Engineer: The target is an MD-2-related lipid-recognition domain-containing protein from Brassiceae.

Target sequence: MLVSFLFLFLVGSYENYRVNVETVKISPYPVTRSGNADITITGYTARIPDGSVVELTIAKASAGDPKTSSIKTYNLCDKVRCPIRPGRFSFTLSKILSNEELKGRIYVITVRIKDAKDTSMCVVFLCWVTDDGSTSLIRQSATMMELE

Starting minibinder: SPQLILNLHIELNIILLEYMMDQGNEDLKVFDGITEKDYKEDYKYFLKFMKNEGAKTSLSEKDFIKYFKQYIKAVKKGDQKGIMKALKKILAGV

Folding the sequences together gives this model.
């Protein structure tokens, strides 16, 4: 029997984010060393300024000593239809890990939507990578916990 | 600081994920097997985290373990208010 553990924590009230994230899906999960992963983020939003970018930060997780591995930037309007109106919101980032990152074990992944003035979205979650053909039975479903 | 609270939440999640990975078990009941020796080691990781964040703490090992146990209980229930409360107690006076 598989049991999901929820890692996702969105701090919307402190940052006054425009985007209310409902789910974060990593597919496939777990990530294997021969594969990669896509992140799909869904939710709803207020208006987001044109020219916003999606920033993907990947940090190698180690208790007490996390280290940034990479930062990637995407044009939001390449991922969603712009202009972004209030309402339902979804996008996917594909092949998020480098070949070097696929050799690791645990990553802290941060996805932000930013413009010159503000951050519209910030979501943080953990991702782990397992060996191809591994006998590991550890599975995790990444699910956004609702913030009140 | 909201950023420090978020970073602590991430750090404690890393610790808990390592317990699940070490046991090969995704059941949250795996956390019931955390020993007092394990919790004392977790306090060392917490102190390292605080140093890396450039923050000072006067929180004792005993109080850290108490609030981390409250954090774990809240995580097992999906109690977001309890999670935030435990994080704030760990960071009180910072």
């Amino acid at each position: 029997m598989l049991v999901s553990f929820l890692f996702l924590f969105l701090v919307g009230s402190y940052e006054n984010y425009r985007v209310n994230v409902e789910t974060v899906k990593i597919s496939p999960y777990p990530v294997t060393r021969s594969g990669n992963a896509d992140i799909t983020i869904t939710g709803y939003t207020a208006r987001i300024p044109d020219g916003s970018v999606v920033e993907l930060t990947i940090a190698k997780a180690s208790a007490g000593d996390p280290k940034t591995s990479s930062i990637k930037t995407y044009n939001l309007c390449d991922k969603v239809r712009c202009p972004i109106r209030p309402g339902r919101f979804s996008f996917t980032l594909s092949k998020i890990l480098s070949n070097e990152e696929l050799k690791g074990r645990i990553y802290v992944i941060t996805v932000r939507i930013k413009d010159a003035k503000d951050t519209s979205m910030c979501v943080v979650f953990l991702c782990w990578v397992t060996d191809d053909g591994s006998t590991s039975l550890i599975r995790q479903s990444a699910t956004m916990m609702e913030l009140e | 600081s909201p950023q420090l609270i978020l970073n602590l939440h991430i750090e404690l999640n890393i610790i808990l994920l390592e317990y699940m990975m070490d046991q090969g078990n995704e059941d949250l009941k795996v956390f019931d097997g955390i020993t007092e020796k394990d919790y004392k080691e977790d306090y060392k990781y917490f102190l390292k985290f605080m140093k890396n964040e450039g923050a000072k703490t006067s929180l004792s090992e005993k109080d850290f373990i108490k609030y981390f146990k409250q954090y774990i209980k809240a995580v097992k229930k999906g109690d977001q208010k309890g999670i935030m409360k435990a994080l704030k107690k760990i960071l009180a006076g910072v």

Analyst: Every structure and outcome here is a computed prediction, not a laboratory measurement.

Engineer: Is the binder improved by His9 to Gln, Tyr45 to Asp and Leu87 to Met?

Analyst: It appears so, making this the best design so far. Gln9 still rests against target Phe9, now joined by binder Ile10. Asp45 keeps tyrosine's contact with target Ala63, and position 87 stays off the interface. Extra nonpolar packing may help, but no single replacement can be credited.

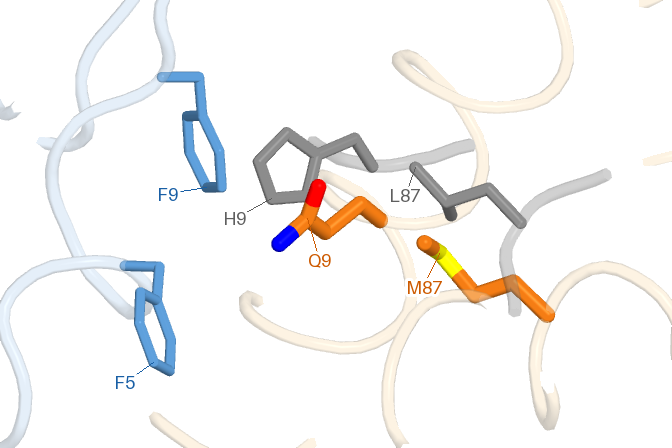
His9 to Gln and Leu87 to Met with target Phe5 and Phe9, showing old side chains in gray, new ones in orange and target residues in blue. Throughout, dashed lines are the polar contacts of just the one model drawn; the discussion ignores those that don't recur across predictions.

Engineer: With Glu18 to Tyr, Glu26 to Lys and Gln80 to Phe, is binding stronger or weaker?

Analyst: Weaker, by prediction, with no reliable binding pose. Previously, Glu18 hydrogen-bonds to the backbone of target Ala63, Glu26 touches target Leu137, and Gln80 touches target Phe5. Bulky tyrosine may be unable to reproduce that bond.

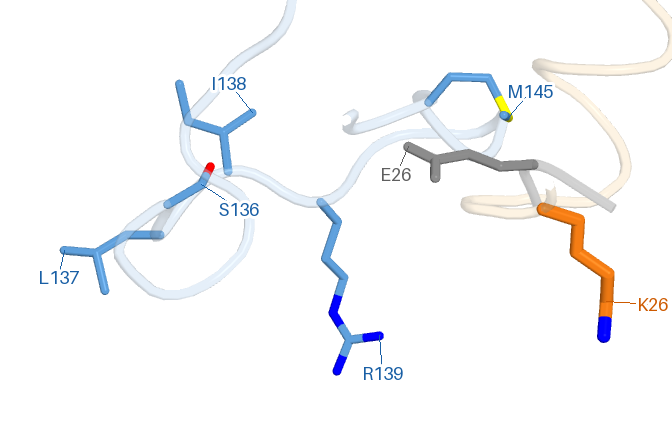
Glu26 to Lys with target Leu137, Ile138 and Arg139.

Engineer: Are Pro2 to Asn, Asp45 to Leu and Gln80 to Glu likely to hurt the interaction?

Analyst: No, predicted binding stays about the same, so they are not kept. Proline only grazes target Ser13, whereas Asn2 lies against target Tyr14 and hydrogen-bonds to its backbone. Positions 45 and 80 keep their partners. The added bond brings no evident net gain.

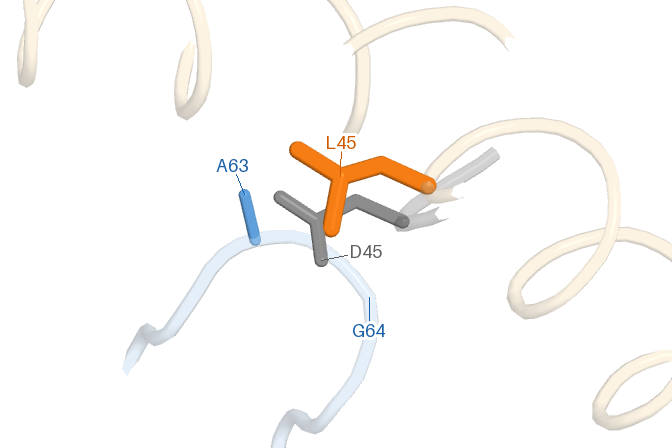
Asp45 to Leu with target Ala63 and Gly64.

Engineer: Are Asn13 to Trp, Asp22 to Gln and Phe49 to Asn expected to increase affinity?

Analyst: No, a large decrease is expected, and the pose becomes uncertain. Asn13 normally hydrogen-bonds to the backbone of target Phe5, where tryptophan may be too large. Neutral glutamine cannot replace Asp22's salt bridge to target Arg105. Phe49 has little contact to lose.

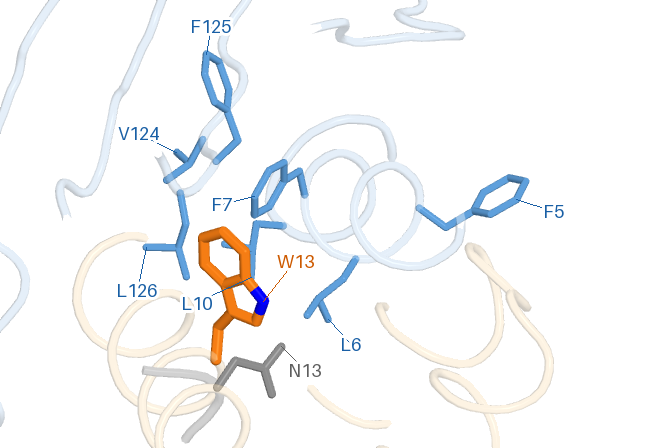
Asn13 to Trp with target Phe5, Leu6 and Phe7.

Engineer: Do Gln9 to Met, Glu18 to Arg and Lys48 to Glu improve the binder?

Analyst: It appears not; predicted binding worsens sharply, without a dependable pose. Glu18's backbone bond is again at stake. Lys48 lies against target Gly64 and Asp65, so glutamate there could be repelled. Methionine also removes the polar amide beside target Phe9.

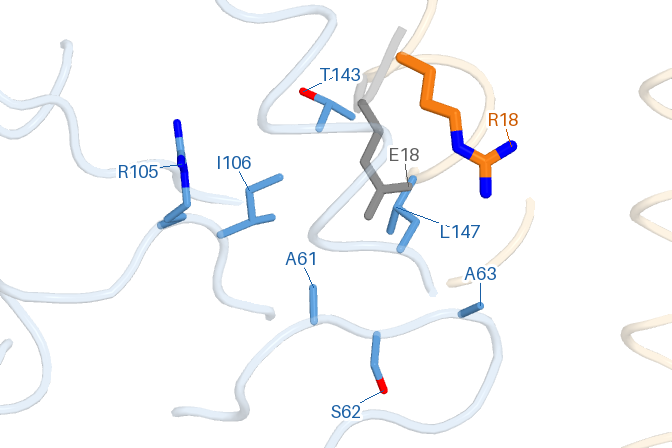
Glu18 to Arg with target Ala63, Arg105 and Ile106.

Engineer: Is the mutant with Pro2 to Asn, Glu11 to Phe and Asp42 to Phe stronger or weaker?

Analyst: Stronger in the prediction, and it becomes the best design so far. Asn2 again bonds to target Tyr14. Phe11 lies against target Gly64, giving up glutamate's backbone bond there, while Phe42 has no stable target contact. The binder shifts, losing contacts with target Phe9, but Ile14 reaches target Gly64 and Pro66, and Leu17 reaches target Trp128. This nonpolar packing may outweigh the losses.

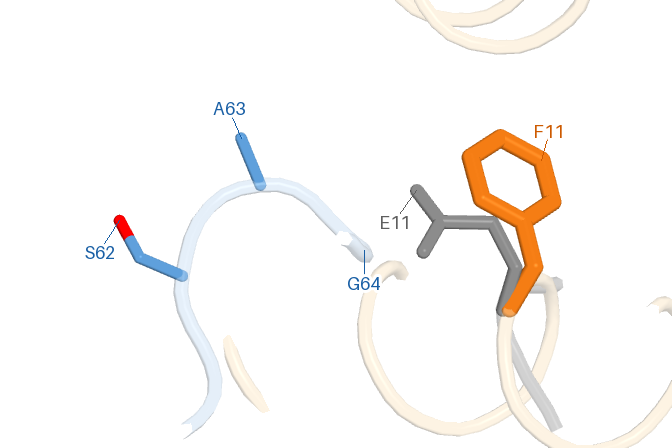
Glu11 to Phe with target Ser62, Ala63 and Gly64.

Engineer: Would Asn2 to Phe, Ile14 to Leu and Glu26 to Ser hurt binding?

Analyst: Yes, badly, according to the prediction. Phe2 still touches target Tyr14 but loses the hydrogen bond. In a shifted pose, Leu14 trades target Gly64, Pro66, Val108 and Leu126 for Ser62 and Ile106, suggesting that side-chain branching matters here. The shorter Ser26 only brushes target Trp128.

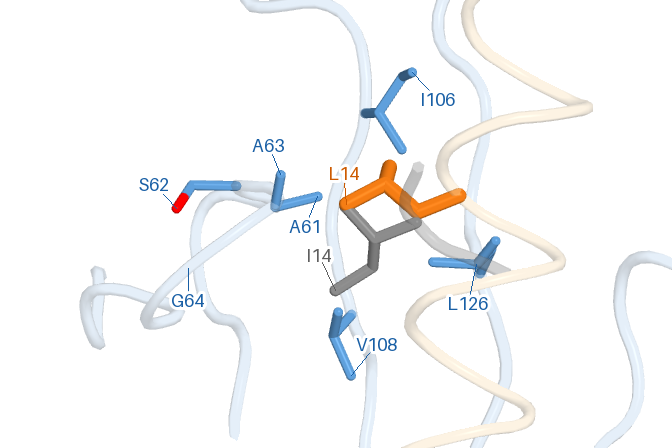
Ile14 to Leu with target Ala61, Ile106, Val108 and Leu126.

Engineer: Should Leu16 to Met, Met20 to Arg and Asp22 to His raise affinity?

Analyst: No, a large drop is expected. Met16 loses leucine's contact with target Phe7, and His22 loses the salt bridge to target Arg105. Arg20 still touches target Phe5, though it brings charge to a greasy neighbor. Binder Ile14 also leaves target Pro66.

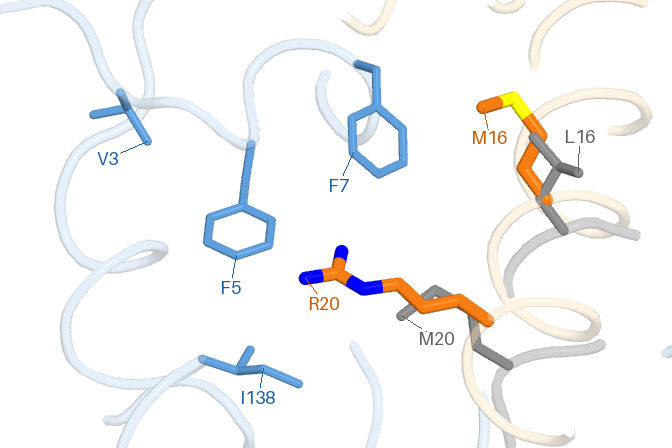
Met20 to Arg and Leu16 to Met with target Phe5 and Phe7.

Engineer: Is the binder improved by Ile5 to Leu, Met50 to Ile and Ile83 to Lys?

Analyst: It appears so, and these carry into the best design so far. Leu5 sits against target Tyr14 as isoleucine does, and positions 50 and 83 have no lasting target contact before or after. The contacts don't explain the gain.

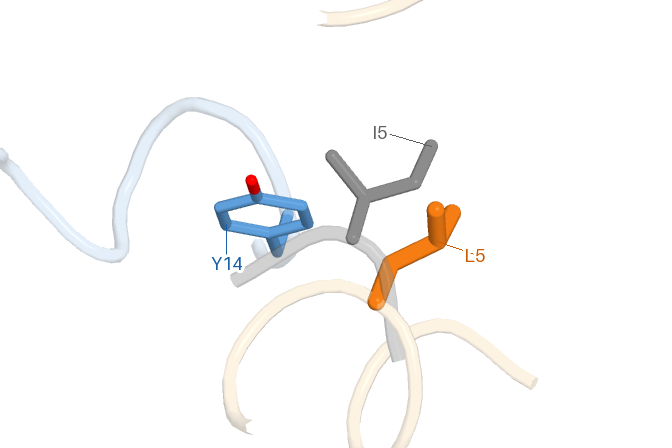
Ile5 to Leu with target Tyr14.

Engineer: Do Asn2 to Glu, Met21 to Ile and Glu36 to Asp give a stronger or weaker binder?

Analyst: A weaker one, as modelled. The pose shifts, and Glu2, Leu5 and Met84 all lose target Tyr14. Ile21 keeps target Ile106 and Trp128 but misses Arg105, perhaps lacking methionine's reach. Position 36 stays off the interface.

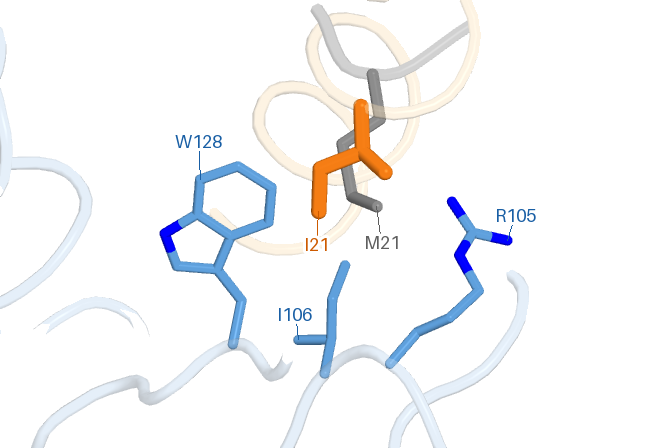
Met21 to Ile with target Arg105, Ile106 and Trp128.

Engineer: Are Asp22 to Glu, Asp45 to Glu and Lys76 to Arg likely to hurt?

Analyst: Yes, predicted binding is far worse, although every charge is preserved. Glu22 loses the salt bridge to target Arg105, so length may matter alongside charge. The other replacements have little or no target contact. The binder shifts, drawing Ile14 and Ile15 off target Gly64.

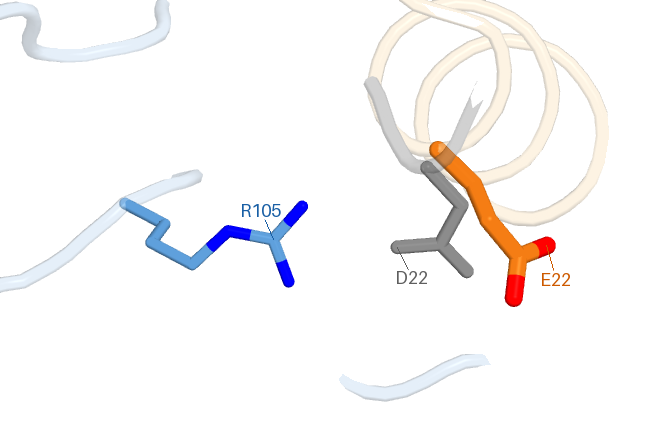
Asp22 to Glu with target Arg105.

Engineer: Are Leu6 to Met, Leu17 to Val and Met21 to Asn expected to increase affinity?

Analyst: No, a steep decrease is expected, with no trustworthy pose. Leu6 normally covers target Phe9, Val11 and Tyr14. Leu17 and Met21 share target Ile106 and Trp128, a hydrophobic patch that smaller valine and polar asparagine probably fill poorly.

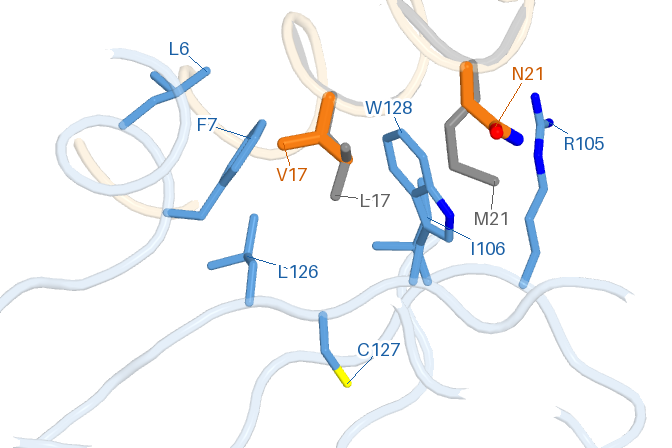
Leu17 to Val and Met21 to Asn, overlaid on the earlier pose, with target Ile106, Leu126 and Trp128.

Engineer: Do Phe11 to Pro, Leu16 to Ala and Leu17 to Tyr improve things?

Analyst: It appears not; predicted binding worsens greatly and the placement is uncertain. Proline may disrupt the first helix where Phe11 meets target Gly64. Tyrosine may crowd Leu17's site among target Phe7, Ile106, Leu126 and Trp128. Leu16 has no persistent target contact by now.

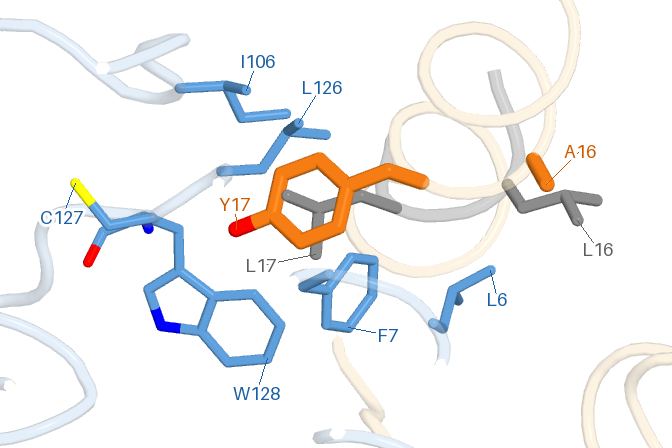
Leu17 to Tyr and Leu16 to Ala, overlaid on the earlier pose, with target Phe7, Leu126 and Trp128.

Engineer: Is the mutant with Glu18 to Ser, Asp22 to Asn and Leu28 to Phe stronger or weaker?

Analyst: Much weaker by prediction, again without a settled pose. Serine is probably too short for Glu18's bond to target Ala63, and asparagine lacks the charge to pair with target Arg105. Phenylalanine also adds bulk where Leu28 meets target Leu2 and Val3.

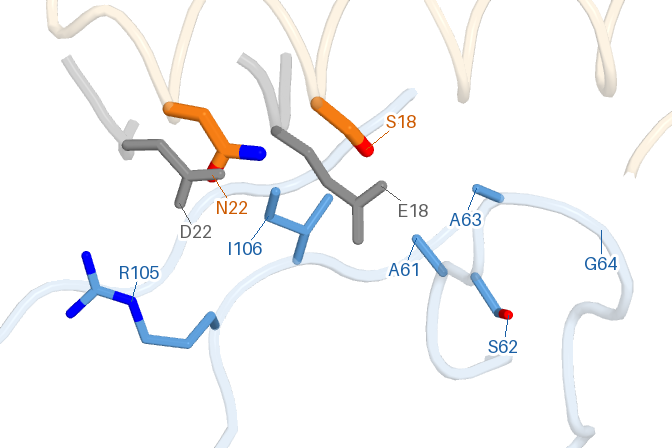
Glu18 to Ser and Asp22 to Asn with target Ala63 and Arg105.

Engineer: Would Glu26 to Arg, Phe31 to Leu and Gly78 to Val harm the interaction?

Analyst: Yes, severely in the prediction, which finds no convincing pose. Only Glu26 has steady target contacts, with Trp128 and Leu137. Reversing its charge may be costly, or the other replacements may disturb the binder's own fold.

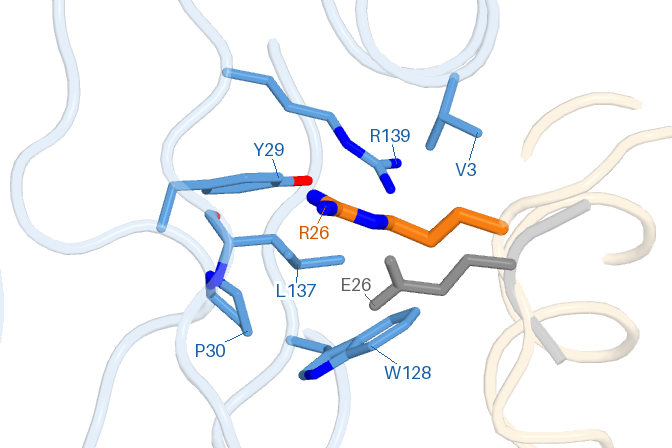
Glu26 to Arg, overlaid on the earlier pose, with target Trp128, Leu137 and Arg139.

Engineer: Should Asn2 to Pro, Gln9 to His and Phe11 to Glu increase affinity?

Analyst: No, a large decrease is expected from restoring these starting residues. Positions 2 and 9 lose their hydrogen bonds to target Tyr14. Glu11 regains its backbone bond to target Gly64, but Ile14 and Ile15 lose their packing there, apparently a poor trade.

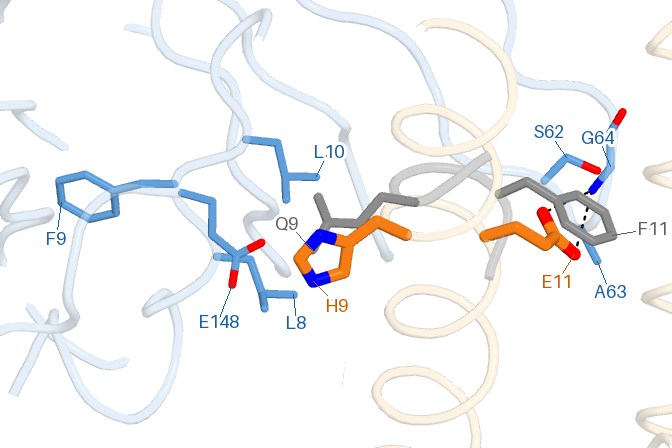
Gln9 to His and Phe11 to Glu with target Phe9, Leu10, Ala63 and Gly64.

Engineer: Which design is best overall?

Analyst: The one carrying Asn2, Leu5, Gln9, Phe11, Phe42, Asp45, Ile50, Lys83 and Met87. It is predicted to bind far better than the start, with a confidently modelled interface.

Final sequence: SNQLLLNLQIFLNIILLEYMMDQGNEDLKVFDGITEKDYKEFYKDFLKFIKNEGAKTSLSEKDFIKYFKQYIKAVKKGDQKGKMKAMKKILAGV

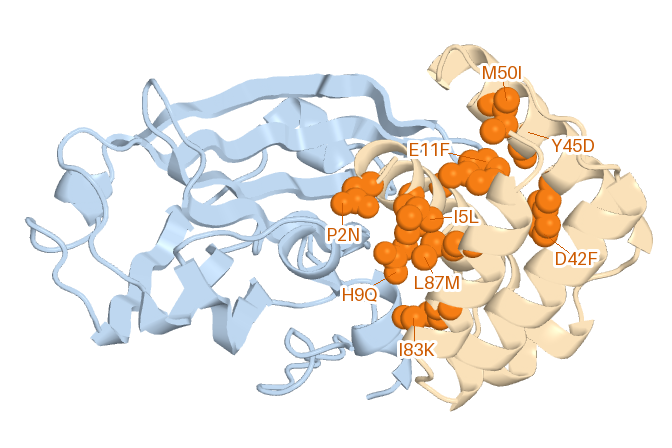
The final complex, with the target pale blue, the binder pale orange and side chains that differ from the start as orange spheres.

Engineer: What does this target want from a binder?

Analyst: The predictions favor a first helix with closely fitted nonpolar side chains: Leu6 against target Phe9, Val11 and Tyr14; Phe11, Ile14 and Ile15 around target Gly64; and Leu17 and Met21 on target Ile106 and Trp128. They also favor amides at positions 2 and 9 bonding to target Tyr14, Glu18 reaching the backbone of target Ala63, Asp22 pairing with target Arg105, and Glu26 beside target Trp128.

They disfavor resizing Leu17, proline within that helix, positive charge at 18 or 26, and even conservative replacements of Ile14 or Asp22. Since the replacements come in groups, these preferences remain inferences.